Client: The target is Barstar (Barnase inhibitor) from Actinomycetes.

Target sequence: MAAFDPDADLSEDLGLRLMINSFITLYWRRSLLDEAVGRLREDGYRVVELDAGRWAAAADMHRDIAAALEFPDYYGKNLDALNDCLRDVESYEYGTTRDATGLVLAFTGYDRFRRAEPDAAQSLLDILADRARSAALFGHRILCLVQSDDPDIEFEPVGAMPVDWNDAEWSDAKRRG

Starting minibinder sequence: SIQDILRLIRIVAAYLEDKDDNDEEIIEAAENYIKFIEKLIKNNPDDDDDVEELEDMAKRLKRILKKKKQ

Consultant: All the structures here are modelled, and every effect on binding is predicted from them, not measured.

Client: What happens with Val12Lys in the binder's first helix and Tyr33Met in its second?

Consultant: Predicted binding is much weaker. Originally both residues rest against the target's Ala136 and Leu137, while Tyr33 also reaches target Met1 and Phe4 and hydrogen-bonds to the Ala136 backbone. The new design has no reliable placement on the target. A charge in a greasy spot or the loss of the tyrosine's ring and hydroxyl could be responsible.

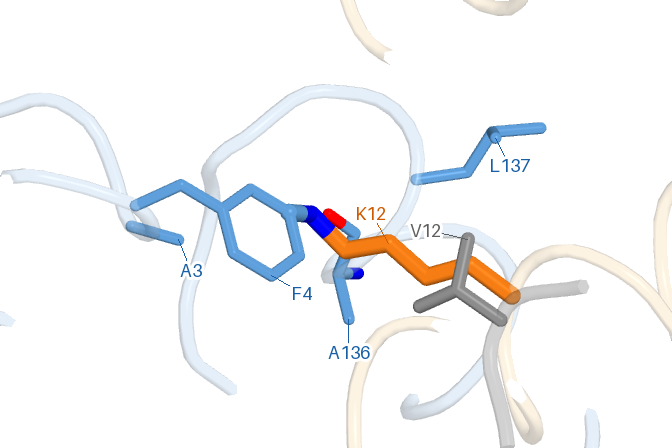
Val12Lys is shown near target Phe4, Ala136 and Leu137, with the old side chain gray, the new one orange and target residues blue. These views use one predicted model apiece and draw its polar contacts as dashes; the text goes by what most predictions agree on, which may be fewer bonds.

Client: Back on the starting design, what about Tyr15Leu in the first helix with Asn43Tyr in the second?

Consultant: The predicted effect is strongly negative, leaving no clear bound arrangement. Binder Tyr15 normally lies along target Arg133, Ser134 and Leu137, and binder Asn43 hydrogen-bonds to target Asp7 and the Pro6 backbone. Leucine may cover too little surface, or tyrosine may be too bulky to replace the asparagine.

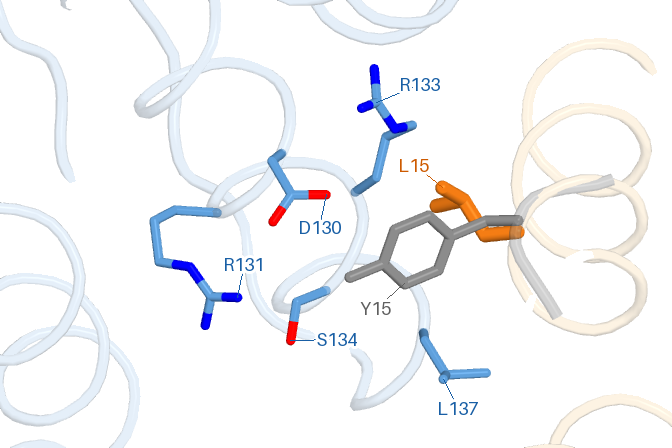
Tyr15Leu is overlaid on the earlier design's pose, beside target Arg133, Ser134 and Leu137.

Client: And Val12Trp alone?

Consultant: It makes predicted binding far weaker. Valine sits against target Ala136 and Leu137, whereas the tryptophan design finds no convincing fit. I infer that this spot suits a small nonpolar side chain, which agrees with the lysine design too.

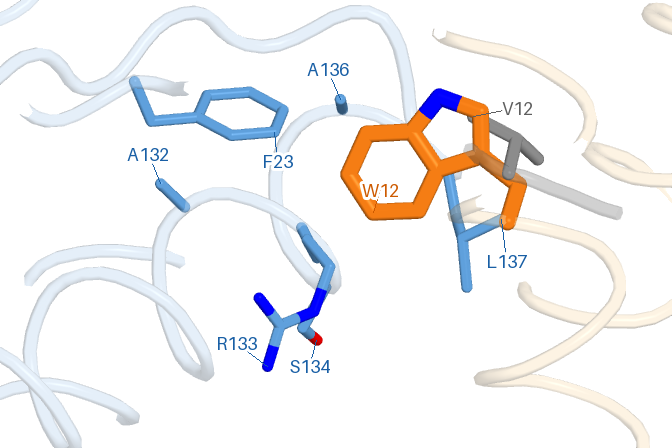
Val12Trp is shown with target Phe23, Arg133, Ala136 and Leu137.

Client: How does Phe36Ile, in the second helix, fare?

Consultant: The predicted effect is positive, and this design becomes the running best. Phenylalanine touches target Met1, Phe4 and Pro6; isoleucine keeps Phe4 and Pro6 and trades Met1 for Ala2. Elsewhere, binder Ile5 gains target Phe4, and binder Tyr33 shifts from target Met1 to Ala2 and bonds to the Ala3 backbone, although binder Asn43 loses its bond to target Asp7. The smaller side chain may let the target's N-terminal loop settle more comfortably.

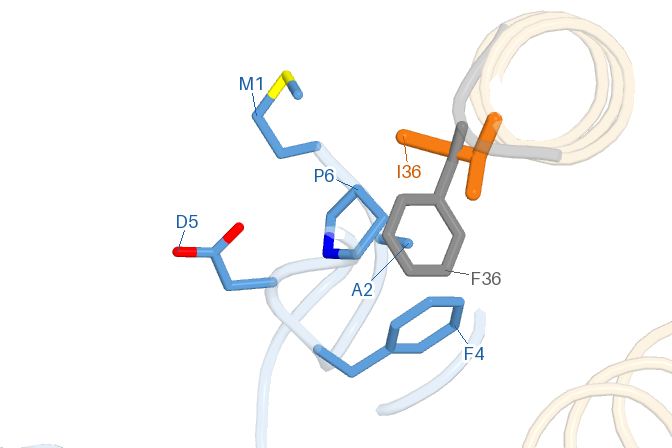
Phe36Ile is shown beside target Met1, Ala2, Phe4 and Pro6.

Client: Keeping Ile36, what do Tyr15Arg and the second-helix mutation Ala30Ser do?

Consultant: Predicted binding becomes much weaker, with no dependable model of the complex. Arginine replaces the ring lying on target Arg133, Ser134 and Leu137, and its charge might repel Arg133. Binder Ala30 only grazes target Leu137, but serine is less favorable in a helix, so either mutation could contribute.

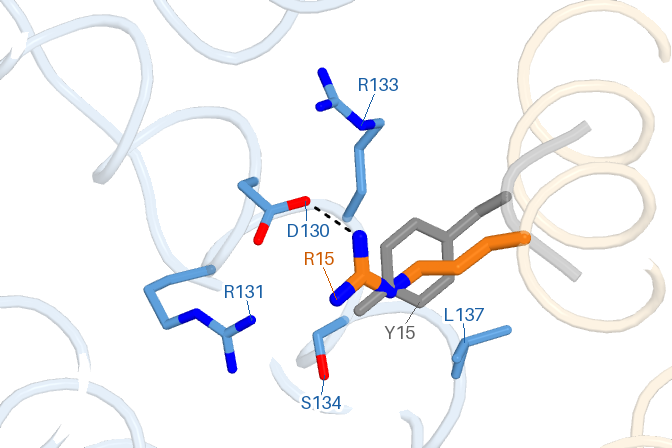
Tyr15Arg is shown with target Asp130, Arg131, Arg133, Ser134 and Leu137.

Client: What about Leu8Met in the first helix, together with Tyr33Trp?

Consultant: Predicted binding is stronger, so both mutations join Ile36 in the running best. Methionine keeps leucine's contacts with target Phe4, Leu16 and Met19 and extends to Ile20 and Phe23, perhaps because its flexible chain can follow this hydrophobic surface.

Tryptophan gives up tyrosine's contacts with target Ala2 and Ala3, lies against Met1, Phe4 and Leu137, and hydrogen-bonds to the backbone of Leu137 as well as Ala136. Binder Ser1 also gains a backbone hydrogen bond with target Leu10, while binder Asp4 and Ile11 pick up target Leu16 and Ile20, respectively. Since the mutations arrive together, neither can take the credit alone.

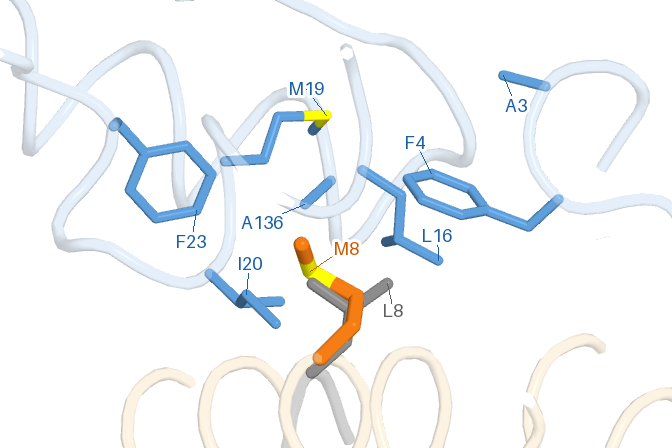
Leu8Met is shown among target Phe4, Leu16, Met19, Ile20 and Phe23.

Client: What does Trp33Ile do to that design?

Consultant: It has a large negative predicted effect. Isoleucine still touches target Phe4 and Leu137, but loses Met1 and the hydrogen bonds to the Ala136 and Leu137 backbone. Binder Asp4 and Met8 also let go of target Leu16, and binder Ser1 of target Leu10. Hydrophobicity alone seems insufficient here; the ring's reach, its hydrogen-bond donor or both probably matter.

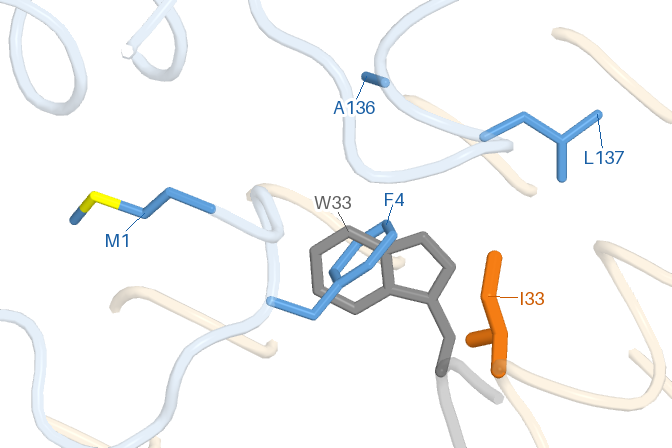
Trp33Ile is shown with target Met1, Phe4, Ala136 and Leu137.

Client: And Ala29Gly with Asn43Lys, both in the second helix?

Consultant: Predicted binding is weaker than for the running best. Alanine's methyl group nestles against target Leu137 and Phe138, while glycine only brushes Met1 and Leu137 and may loosen the helix. Lysine keeps asparagine's bond to the target's Pro6 backbone, but now engages Asp7 through that residue's backbone. Lost packing is a plausible cause, though the pair doesn't isolate it.

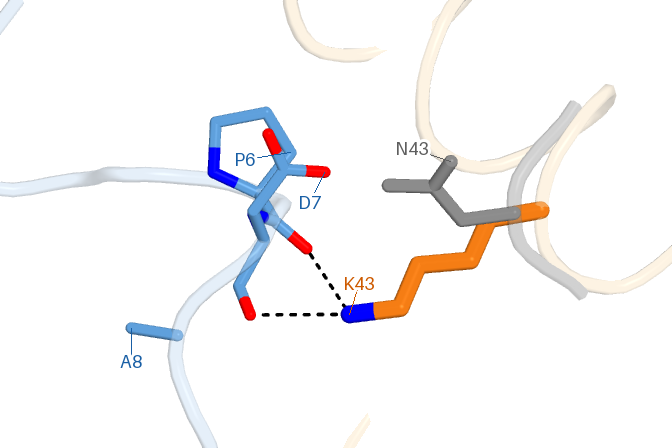
Asn43Lys is shown next to target Pro6, Asp7 and Ala8.

Client: How about Arg7Trp in the first helix, plus Trp33Met?

Consultant: The predicted effect is sharply negative, and the binder's position becomes uncertain. In the running best, Arg7 leans on target Ile20 and hydrogen-bonds to its backbone, which a rigid tryptophan may not manage. Methionine at binder position 33 has no ring to lay against target Phe4 and no side-chain donor for the Ala136 and Leu137 backbone. Both losses could matter.

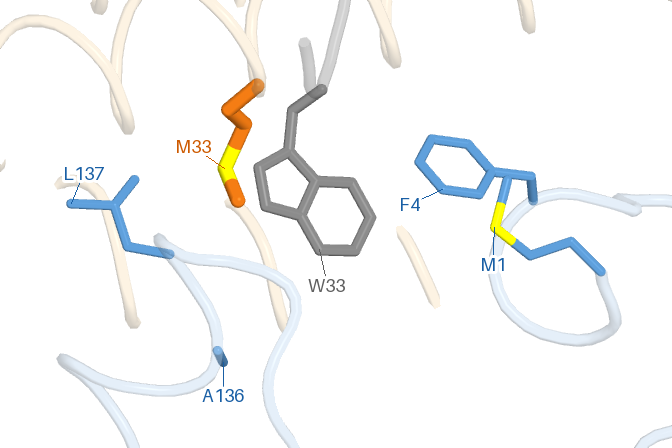
Trp33Met is shown beside target Met1, Phe4, Ala136 and Leu137.

Client: What comes of Ile5Met in the first helix and Asn22Ser in the loop after it?

Consultant: Predicted binding is about the same, and the running best stays. Isoleucine touches target Phe4, Leu10 and Leu16, and methionine retains all but Leu16. Binder residue 22 makes no lasting contact as either asparagine or serine. Position 5 appears to tolerate another hydrophobic shape.

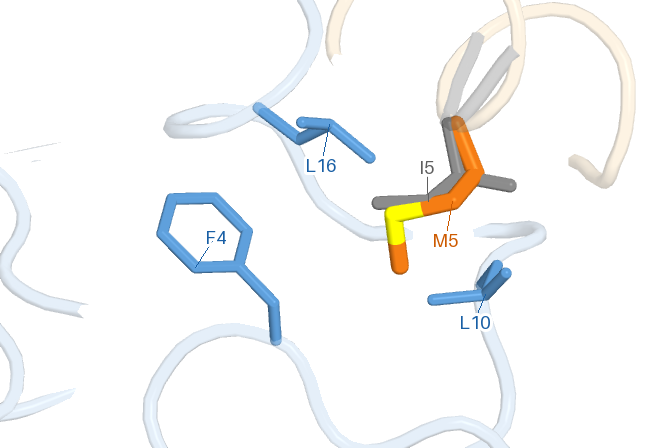
Ile5Met is shown with target Phe4, Leu10 and Leu16.

Client: And Asp4Pro in the first helix with Ile26Val in the second?

Consultant: The predicted effect is roughly neutral, so neither is carried forward. Proline keeps aspartate's contact with target Leu16 but not Ile20. Where isoleucine rests on target Phe138, valine only skims it and Leu137. The bond between binder Ser1 and target Leu10 also disappears. The contacts don't explain why these losses cost so little, though proline is often tolerated near a helix's start.

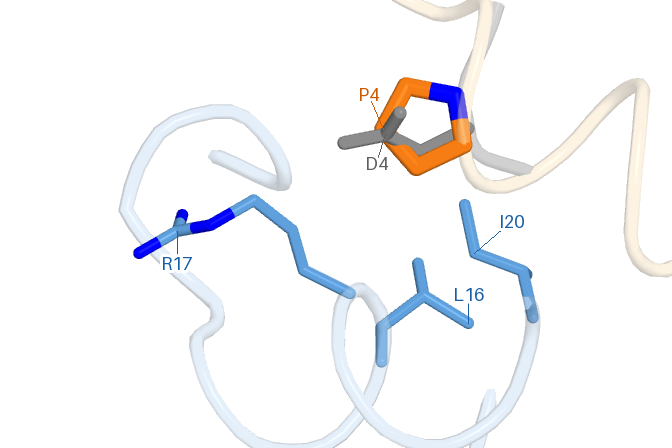
Asp4Pro is shown near target Leu16, Arg17 and Ile20.

Client: What does Ile11Trp do in the first helix?

Consultant: Predicted binding is far weaker. Isoleucine fits among target Ile20, Phe23, Arg133 and Met161. Tryptophan keeps Phe23 and Met161 and adds Ala136, but loses Ile20 and Arg133. Binder Ser1, Asp4 and Met8 lose target Leu10, Leu16 and Phe23, respectively, even as binder Trp33 and Ile36 gain contacts on the target's N-terminal loop. The bulky ring probably pushes the first helix out of its seat.

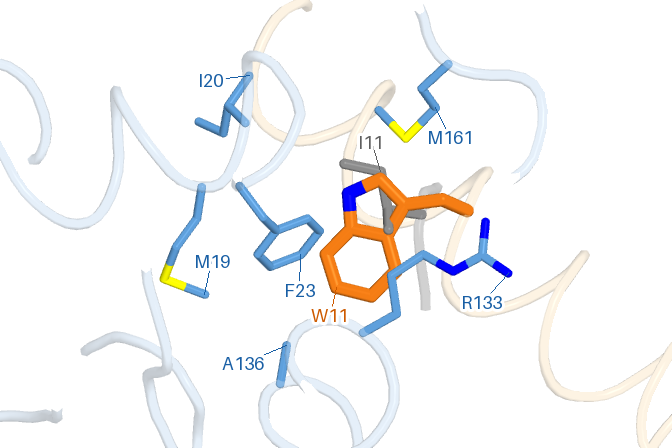
Ile11Trp is shown among target Ile20, Phe23, Arg133, Ala136 and Met161.

Client: What about Ile11Tyr combined with Trp33Ala?

Consultant: That pair has a strongly negative predicted effect and yields no trustworthy bound structure. Tyrosine may crowd isoleucine's site by target Ile20 and Phe23, as tryptophan seems to. Alanine, meanwhile, removes the ring spanning target Met1, Phe4 and Leu137, along with its donor. Either might be enough.

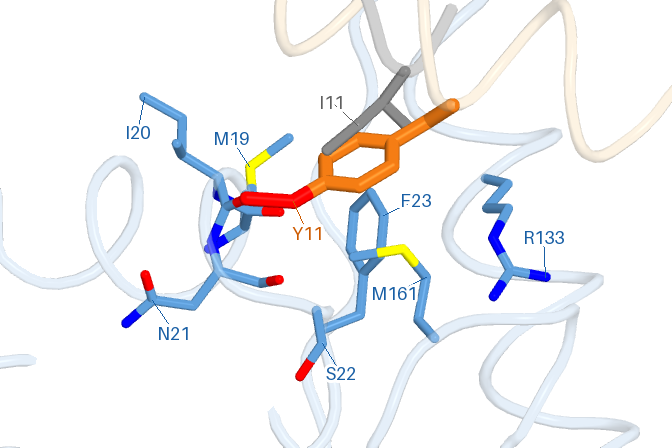
Ile11Tyr is shown with target Ile20, Phe23, Arg133 and Met161.

Client: How do Ile26Met and Leu40Val fare in the second helix?

Consultant: They weaken predicted binding. Binder residue 26 moves from target Phe138 to Leu137, and the shorter valine hardly reaches target Pro6, where leucine rests. Binder Asn43 loses its bond to that proline's backbone, and binder Ser1 its bond to target Leu10. The Ile26Val design sheds packing at little cost, so I suspect the looser hold on Pro6, without excluding the methionine.

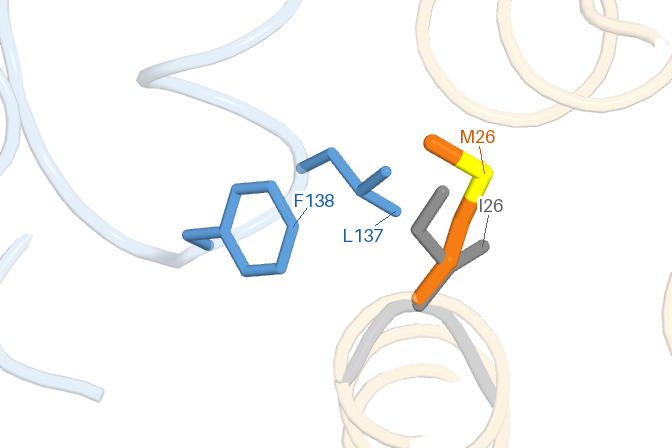
Ile26Met is shown beside target Leu137 and Phe138.

Client: And Glu25Gln with Trp33Phe, in the same helix?

Consultant: Predicted binding is much weaker, and no well-defined complex emerges. Binder Glu25 has only glancing contact with target Phe138, making position 33 the likelier cause. Phenylalanine is aromatic but, unlike tyrosine and tryptophan, has no donor for the target's Ala136 backbone. That suggests the hydrogen bond matters, although this design doesn't isolate it.

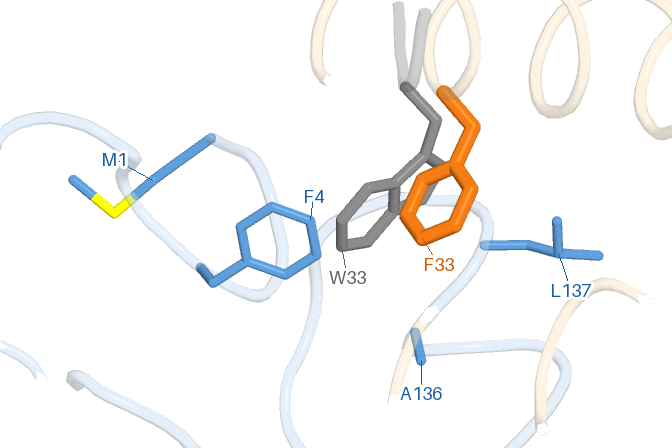
Trp33Phe is shown near target Met1, Phe4, Ala136 and Leu137.

Client: Which design is best overall?

Consultant: The one carrying Leu8Met, Tyr33Trp and Phe36Ile. Its predicted binding is far stronger than the starting design's, and its interface is modelled with confidence.

Final sequence: SIQDILRMIRIVAAYLEDKDDNDEEIIEAAENWIKIIEKLIKNNPDDDDDVEELEDMAKRLKRILKKKKQ

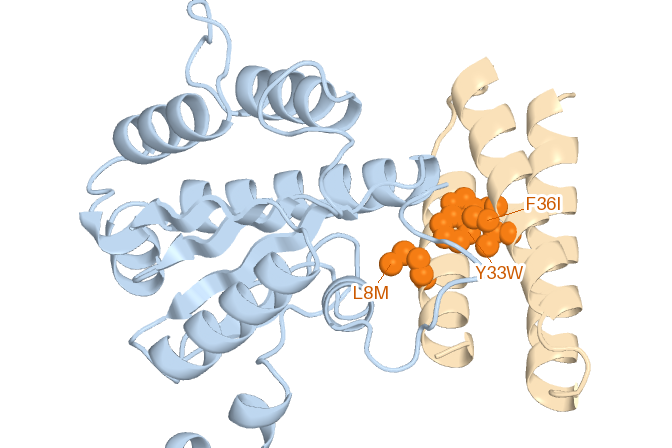
The whole final complex is shown with the target pale blue, the binder pale orange and the side chains changed by Leu8Met, Tyr33Trp and Phe36Ile as orange spheres.

Client: So what does this target want from a binder?

Consultant: The predictions favor a closely fitted hydrophobic face across two helices. At binder position 33, they favor a large aromatic side chain with a hydrogen-bond donor, tryptophan or tyrosine, linking the target's N-terminal loop to the backbone around Ala136.

On the binder's first helix, Met8 and a compact Ile11 cover the patch around target Ile20 and Phe23, while a small Val12 and an aromatic Tyr15 meet target Leu137. On the second, isoleucine is preferred to phenylalanine at 36. Paired mutations tentatively support keeping binder Ala29 against target Phe138, and binder Leu40 and Asn43 by target Pro6. Binder positions 4, 5 and 22 look more forgiving.

The clearest things to avoid are tryptophan's bulk at 11 or 12 and a side chain without a donor-bearing ring at 33. Positive charge at 12 or 15 also looks unfavorable, though it appears only alongside other mutations.